# A nanobody against RuvA, mutation by mutation

The target was the Holliday junction branch migration complex subunit RuvA, from the Bacteroidota/Chlorobiota group.

Target sequence: MIAYLTGKILEKKPTEVVVETNSVGFSIFMSMKTFEKLPPVGEIISLHTELIVREDSLTLYGFFTKSEKEMFILLTSVNGIGPKSAVTILSSIDSNELIEIISTSNSSLLQKFPGIGKKTAERIILELRDKVLKDSILELSIEGKIKTFNKNEAIEALVILGYNRVSSEKIISQILTQNSEMSTEDIIKIALSKLMK

Starting nanobody, numbered sequentially along the chain: EVQLVESGGGLVQAGGSLRLSCAASGSIDNILFMGWYRQAPGKQRVVVASISSLGLTRYSNSVKGRFTISRDNAKNTVYLQMNSLKPEDTAVYYCWLRESLYTEYWGQGTQVTVSS

Backbone model:
């Protein structure tokens, strides 16, 4: 329905933004992560959008990337996952990471993310595994481990040491964007050096 | 639009080695997987190996332990090191890139021939 939206930010509330396009104001819901990256009121923004239709509501969700929107649609197709839960999941997991976790059937790793309990993790894997990869790839033997677990372990380590969760996540995400192959210890060392300044 | 260019194929004796390369170019918004498929004469194209954006590697049972997939992120290039080659490995090898859930690209293919 409404696939993409470009306009001026009129209002910002956590996690709801009004974007004006051609004299029409659209109320757009998003993850807290996306909300924190928005420019100030008055600036132009472009978002991929998905309209969620219920009997008594129309709700517009916004995403920075098409891949994130694609994953949101898949997540909401799973029984027990509503739009708010899907947005929460995508706030803590990149789309590529989530696809990899699903493709390896790693229920335990999936359960470590906010909003994903045991039953939800098992249902995500059951319903989505065949949709995120070709069947032929699913038959292959896996070598190695998914490196995304280092991010969450590093965040929790910093929080245990007394640092703020939001600040810790921001710094660790920046470090991993620059260097994707790091041990948990190396991530923590670099993050501490940045946070202590 | 993404273009994939393979290189490194050729003729080799059984027990020998070859290294295939595939460079991706063009407007690459995302790389979910890169990998290699092969098609032997008269057979269907089948997956050989894949590597994810996160570095997780996957192999078919027929090549596990003999083939190694790797990538160079700076060059958007994937490699397939093929050791202990057998006549059964004779095929056209295709580079493959999956950009997203619904978008993928294929190379033209490179011939690998293993003589007994």
């Amino acid at each position: 329905m409404i696939a993409y939206l470009t306009g001026k930010i009129l209002e910002k509330k956590p996690t709801e933004v009004v974007v004006e396009t051609n004299s029409v104001g659209f109320s757009i819901f998003m993850s807290m992560k996306t909300f924190e990256k928005l420019p100030p009121v008055g600036e132009i923004i472009s978002l991929h959008t998905e309209l969620i239709v219920r009997e008594d509501s129309l709700t517009l969700y916004g995403f920075f990337t098409k891949s994130e929107k694609e994953m949101f649609i898949l997540l909401t197709s799973v029984n027990g996952i509503g739009p708010k839960s899907a947005v929460t999941i995508l706030s803590s997991i990149d789309s590529n990471e989530l696809i990899e976790i699903i493709s390896t059937s790693n229920s335990s790793l999936l359960q470590k993310f906010p909003g994903i309990g045991k039953k939800t993790a098992e249902r995500i894997i059951l319903e989505l595994r065949d949709k995120v990869l070709k069947d032929s790839i699913l038959e292959l033997s896996i070598e190695g481990k998914i490196k995304t677990f280092n991010k969450n372990e590093a965040i929790e380590a910093l929080v245990i040491l007394g640092y703020n969760r939001v600040s810790s996540e921001k710094i660790i995400s920046q470090i991993l964007t620059q260097n994707s192959e790091m041990s948990t210890e190396d991530i923590i060392k670099i993050a501490l050096s940045k946070l202590m300044k | 639009e993404v273009q994939l260019v393979e290189s490194g194929g050729g003729l080799v004796q059984a027990g020998g080695s070859l290294r295939l390369s595939c460079a991706a170019s063009g407007s690459i918004d995302n790389i979910l997987f890169m990998g290699w498929y092969r098609q032997a004469p008269g057979k269907q194209r089948v997956v050989v190996a894949s590597i994810s954006s996160l570095g997780l590697t996957r192999y078919s049972n027929s090549v596990k332990g003999r083939f190694t997939i790797s990538r160079d992120n700076a060059k958007n290039t994937v490699y397939l090191q093929m050791n202990s080659l057998k006549p059964e490995d004779t095929a056209v090898y295709y580079c493959w890139l999956r950009e997203s859930l619904y978008t993928e690209y294929w190379g033209q293919g490179t011939q690998v021939t293993v003589s007994s």

All structures and outcomes here were computed, and none was tested by experiment.

## Round 1: R58L, W96P

Binder Arg58 formed a salt bridge with target Glu100 and a hydrogen bond with Ser103, while binder Trp96 rested on target Ile137. The variant scored below the baseline, the best design so far, and was dropped. Leu58 kept only nonpolar contacts and Pro96 had no steady partner; either change could have been responsible.

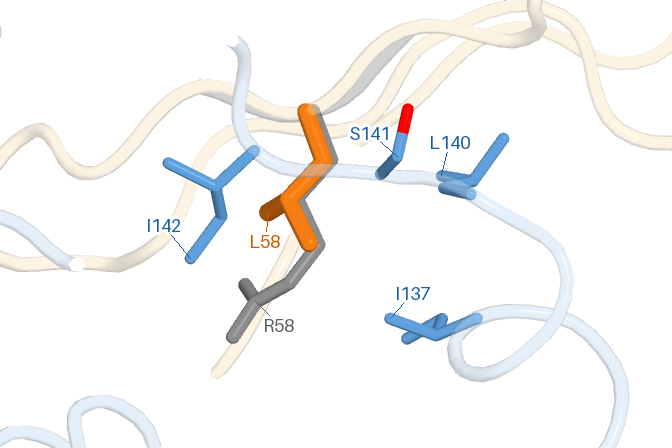
R58L near target Ile137, Leu140 and Ile142, with the old side chain gray, the new one orange and target residues blue. Throughout, dashed lines are the polar contacts of just the one model drawn; the description keeps to bonds found in a majority of the models.

## Round 2: N30P

In CDR1, binder Asn30 hydrogen-bonded to target Asn96. Proline brought a predicted gain and entered the baseline. It made no lasting contact itself, but binder Phe33 now reached target Ile99. Proline restricts the backbone, so it may have helped by shaping the loop.

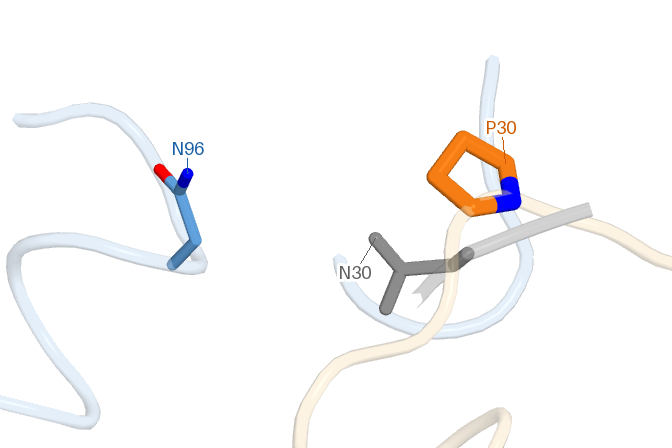
N30P beside target Asn96.

## Round 3: L56S, T57I, R58T, L101P

Binder Leu56, Thr57 and Arg58 lay along target Glu100 and the Ile137–Ile146 stretch, and binder Leu101 sat against target Leu74, Ile99 and Val132. The predicted loss was large, with no reliable binding arrangement. Shrinking several packing side chains at once probably removed too much support.

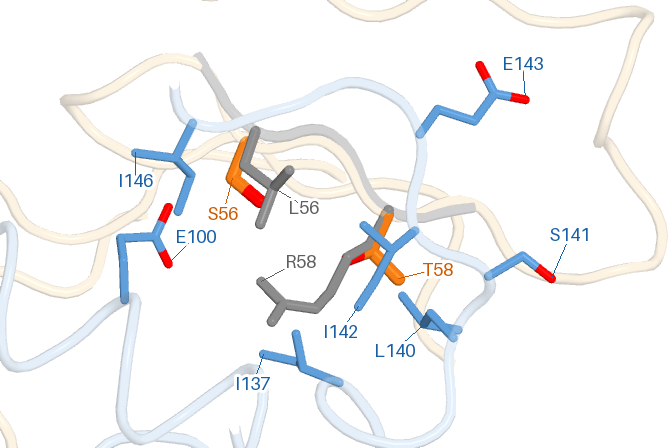
R58T and L56S overlaid on the baseline pose, near target Glu100, Leu140 and Ile142.

## Round 4: S100Y

Binder Ser100, in CDR3, hydrogen-bonded to target Glu70. Tyrosine scored far below the baseline, and the model could not place the nanobody with confidence. Both residues carry a hydroxyl, but the bulky ring probably did not fit where serine had.

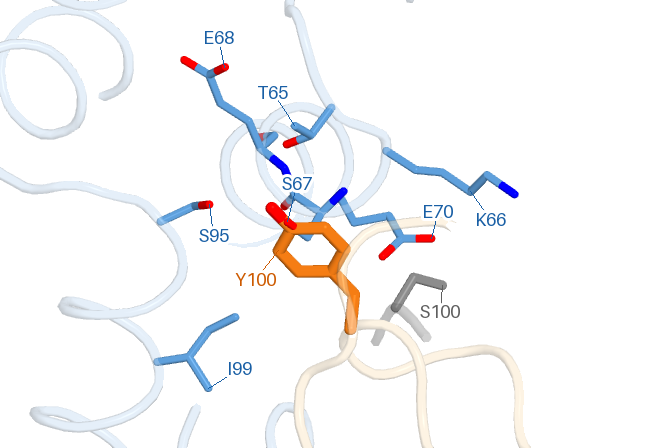
S100Y overlaid on the baseline pose, near target Lys66, Ser67 and Glu70.

## Round 5: S52T, L56T, T57P, R58F

Binder Ser52 and Leu56 touched target Glu100, Thr57 paired backbones with target Glu143, and Arg58 hydrogen-bonded to target Ser103. Together the mutations gave a predicted loss. Both new threonines bonded to Glu100, and Phe58 lay against target Leu133, Leu138 and Leu140. However, binder residues 57 and 59 lost their backbone pairing with the target, which may have outweighed those contacts.

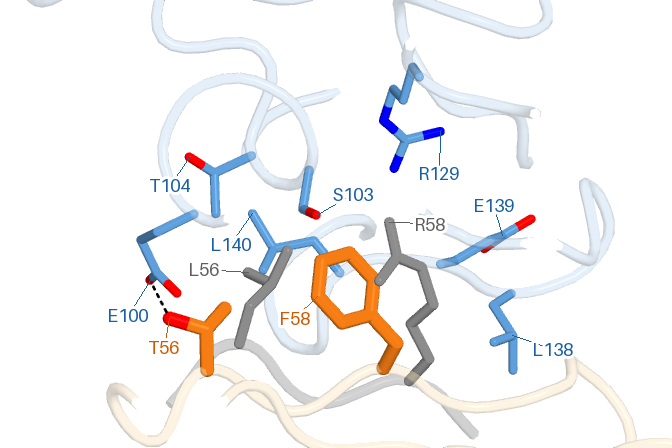
R58F and L56T near target Glu100, Ser103, Leu138 and Leu140.

## Round 6: L54F, T57P

Binder Leu54 rested on target Asn96, Glu97 and Glu100, and Thr57 was bonded to the backbone of target Glu143. This pair fell far below the baseline. Phe54 kept the same partners and Pro57 retained a backbone bond to Glu143, so the contacts left the size of the loss unexplained.

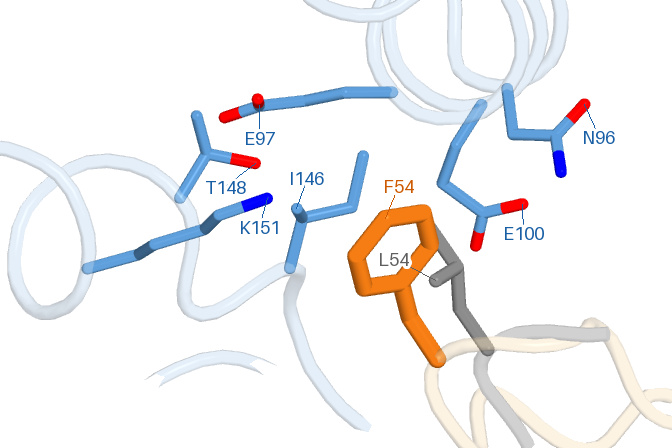
L54F against target Asn96, Glu97 and Glu100.

## Round 7: L54F, R58F

Binder Leu54 touched the target helix bearing Glu100, while Arg58 lay against target Ile137, Leu140 and Ile142. A large predicted loss followed, and no dependable pose emerged. The two rings may have been hard to accommodate in this version of CDR2.

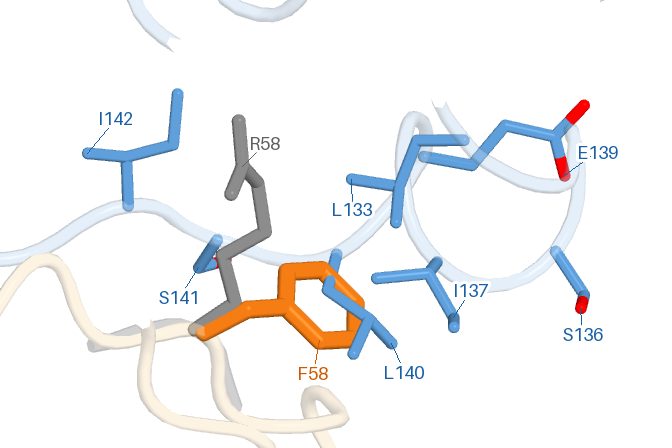
R58F overlaid on the baseline pose, near target Leu133, Ile137 and Leu140.

## Round 8: L56T, R58F

Binder Leu56 contacted target Glu100, Ile142 and Ile146, and binder Arg58 shared Ile142. The variant scored far below the baseline, and its placement was uncertain. Altering both residues may have loosened the hold on the target loop.

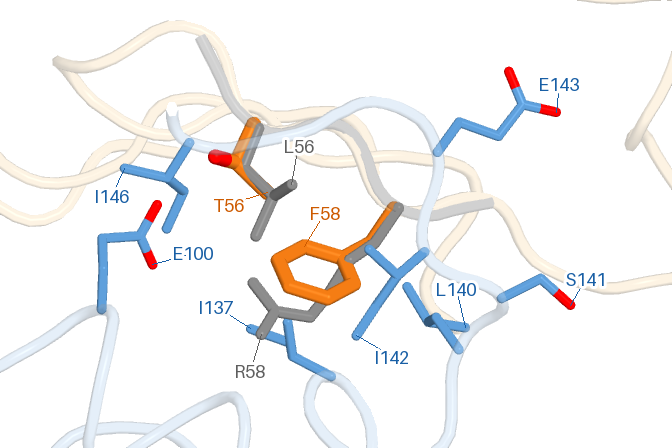
R58F and L56T overlaid on the baseline pose, near target Glu100, Leu140 and Ile142.

## Round 9: D29E, L56A, R98K, E104D

Binder Asp29 grazed target Lys66, Leu56 met target Ile142 and Ile146, Arg98 bonded to the backbone of target Val132, and Glu104 formed a salt bridge with target Lys134. The result was a large predicted loss. Glu29 bonded to the Lys66 backbone, but Ala56, Lys98 and Asp104 made only faint contact. Weakening several anchors together was the likely cost.

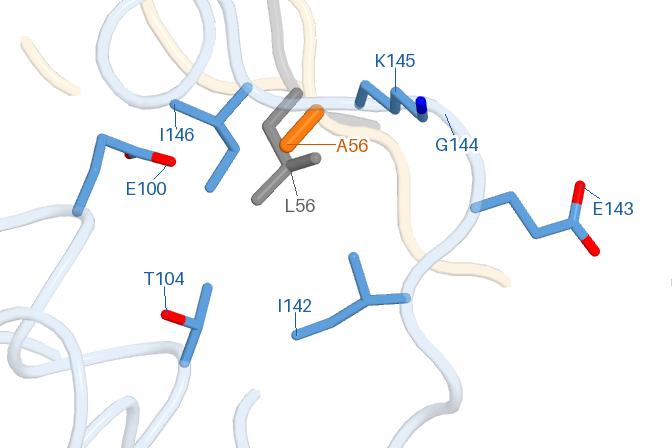
L56A near target Glu100, Ile142 and Glu143.

## Round 10: L101F

Binder Leu101 nestled among target Glu70, Leu74, Ile99 and Val132. Phenylalanine put the design far below the baseline. It kept those partners and added target Met71, so the contacts alone did not explain the loss. The rigid ring may have fitted this largely nonpolar site less well than leucine.

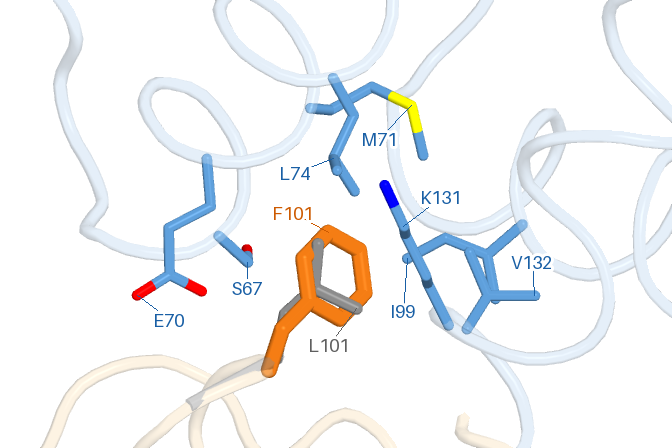
L101F among target Glu70, Met71, Leu74, Ile99 and Val132.

## Round 11: L56Q, R98E, E99Y, L101K

Binder Leu56 and Leu101 supplied nonpolar packing, Arg98 bonded to the backbone of target Val132, and Glu99 formed a salt bridge with target Lys66. The predicted loss was again large, leaving no credible pose. Putting a charge in the leucine site while removing polar anchors plausibly contributed, though no single mutation could be blamed.

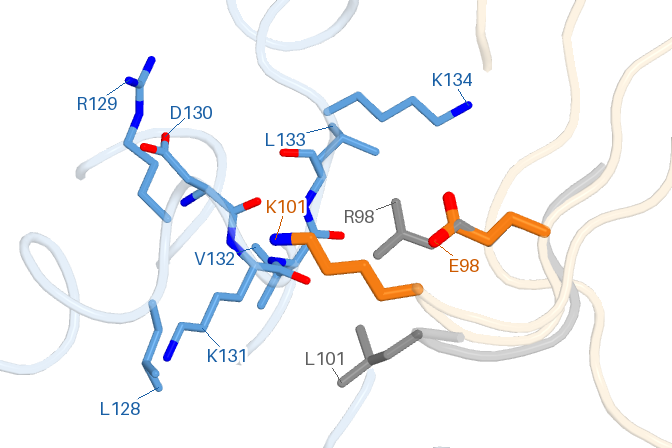
L101K and R98E overlaid on the baseline pose, near target Lys131, Val132 and Lys134.

## Round 12: L56I, T57S

Binder Leu56 touched target Glu100, Ile142 and Ile146, while Thr57 bonded to target Glu143. The variant scored about level with the baseline and was not kept. Ile56 still met Glu100 and Ile146, and Ser57 preserved the backbone pairing, which probably explained the tolerance.

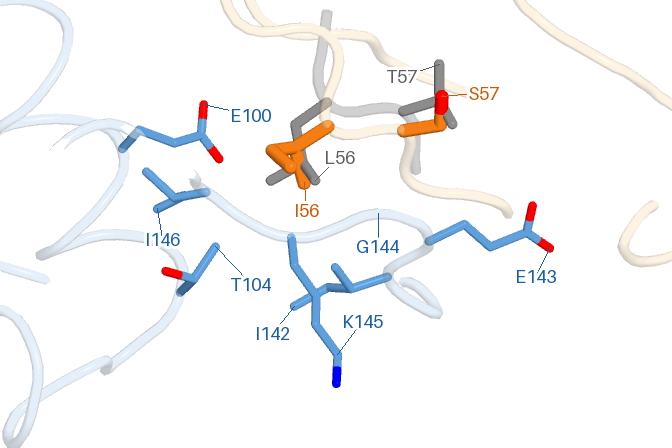
L56I and T57S near target Glu100, Glu143 and Ile146.

## Round 13: L54F, L56T

Binder Leu54 and Leu56 both lay against target Glu100. This combination scored above the baseline and replaced it. Phe54 covered target Asn96, Glu97 and Glu100, while Thr56 hydrogen-bonded to Glu100. A hydroxyl suits a carboxylate, but both mutations had appeared in losing variants, so the benefit seemed to depend on context.

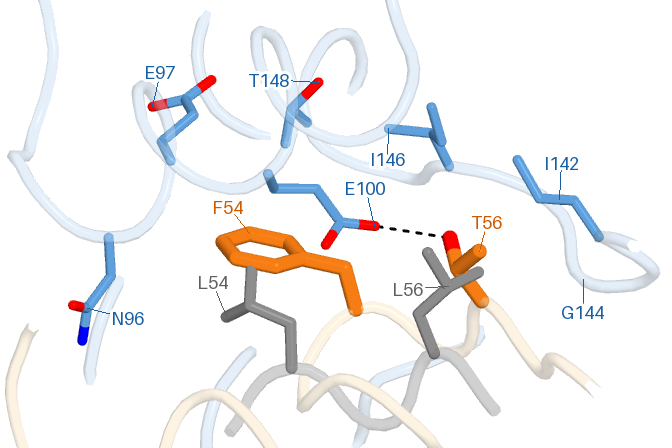
L54F and L56T near target Asn96, Glu97 and Glu100.

## Round 14: P30N, R58F, Y59D, E104D

Binder Pro30 brushed target Asn96, Arg58 contacted target Ser103 and Ile137, Tyr59 paired backbones with target Ser141, and Glu104 formed a salt bridge with target Lys134. The set yielded a predicted gain and was carried forward.

The pose shifted. Binder Asp59 now paired with target Glu139 and binder Thr57 with target Ser141, while Phe58 settled among target Leu133, Leu138 and Leu140. Binder Asn30 regained its bond to Asn96, and Asp104 kept the salt bridge. Phe58 had made similar contacts in round 5, so having backbone pairing alongside them may have made the difference.

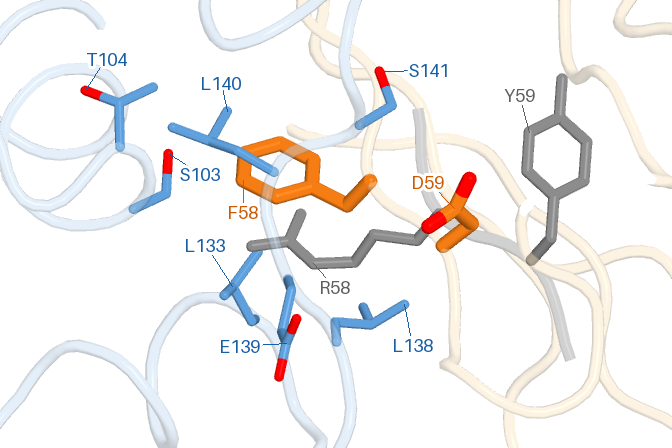
R58F and Y59D near target Leu133, Leu138, Glu139 and Leu140.

## Round 15: T57P

Binder Thr57 hydrogen-bonded to target Ser141. Proline left the prediction essentially unchanged and was not adopted. It maintained backbone bonding to Ser141 and touched target Glu143 and Gly144, suggesting that the threonine hydroxyl was dispensable in this pose.

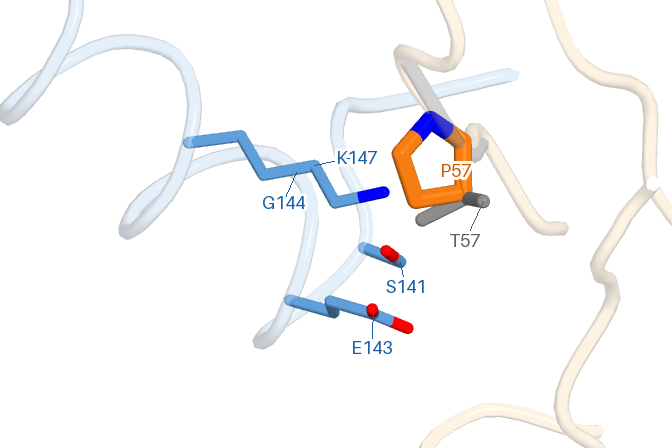
T57P near target Ser141, Glu143 and Gly144.

## Round 16: D29E

Binder Asp29 had no persistent partner on the target. Lengthening it to glutamate produced a predicted loss. Glu29 found no partner either, and the contacts offered no explanation.

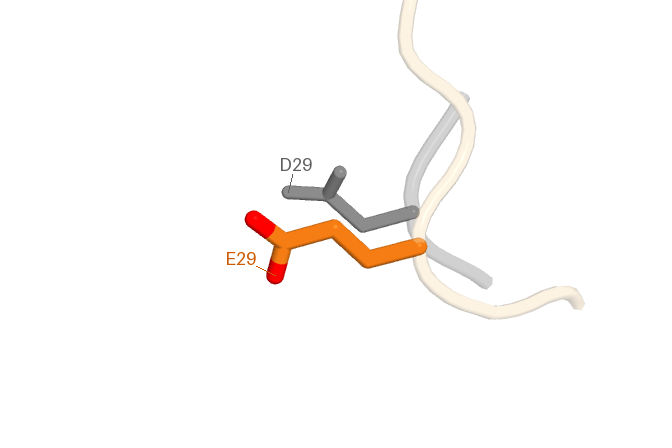
D29E, with no target residue close enough to be drawn.

## Round 17: N30Q, F33S, T56I, Y102L

Binder Asn30 and Thr56 bonded to target Asn96 and Glu100, respectively. Binder Phe33 covered target Ile99, Ser103 and Leu133, and binder Tyr102 leaned on target Glu70. The variant dropped far below the baseline, with no trustworthy pose. Losing aromatic packing and a bonding hydroxyl together was a likely cause.

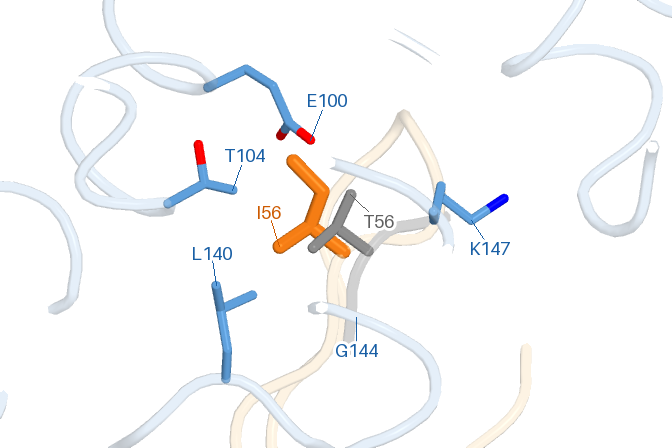
T56I overlaid on the baseline pose, near target Glu100, Thr104 and Leu140.

## Round 18: S50L

Binder Ser50 lightly touched target Leu138. Leucine scored below the baseline. It packed against Leu138, but binder Phe54, Ser60 and Asn73 lost contacts with target Ser173, Ile137 and Thr177, respectively. The added bulk may have nudged the partners out of alignment.

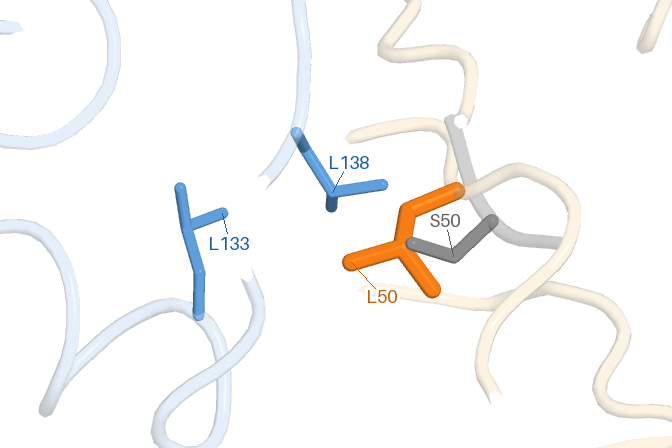
S50L near target Leu133 and Leu138.

## The overall best design

The round 14 design scored far above the start and had a confidently predicted interface. It carried L54F, L56T, R58F, Y59D and E104D, with position 30 back at asparagine.

Final sequence: EVQLVESGGGLVQAGGSLRLSCAASGSIDNILFMGWYRQAPGKQRVVVASISSFGTTFDSNSVKGRFTISRDNAKNTVYLQMNSLKPEDTAVYYCWLRESLYTDYWGQGTQVTVSS

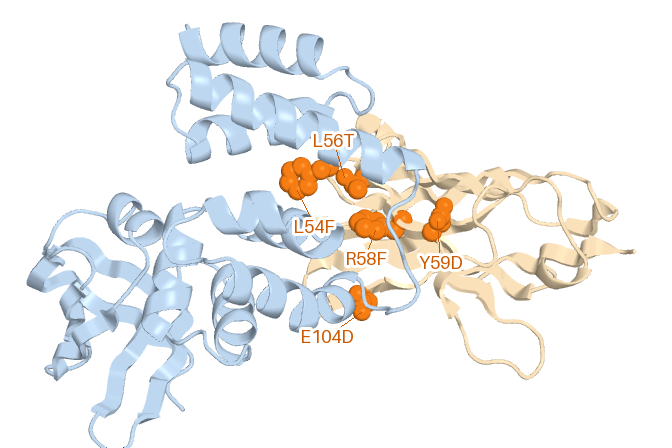
The final complex, with the target pale blue, the binder pale orange and side chains differing from the start as orange spheres.

## What this target wants from a binder

The predictions favored nonpolar packing framed by short polar contacts. Binder Leu101 suited the site formed by target Met71, Leu74, Ile99 and Val132. Binder Phe33 and Phe58 shared target Ser103 and Leu133, with Phe58 extending to Leu138 and Leu140. On the target's Asn96–Glu100 helix, the favored arrangement combined a ring at binder position 54, hydroxyls at 52 and 56 for Glu100, and Asn30 for Asn96.

Binder positions 57 and 59 appeared to serve mainly through backbone pairing with target Ser141 and Glu139. Binder Arg98 held the backbone of target Lys131 and Val132, while an acidic side chain at binder position 104 met target Lys134.

The predictions disfavored extra bulk at binder positions 50, 100 and 101, a longer acid at 29, and replacing several anchors at once. Phe54, Thr56 and Phe58 were favored only in particular combinations, so CDR2 mutations were best judged together.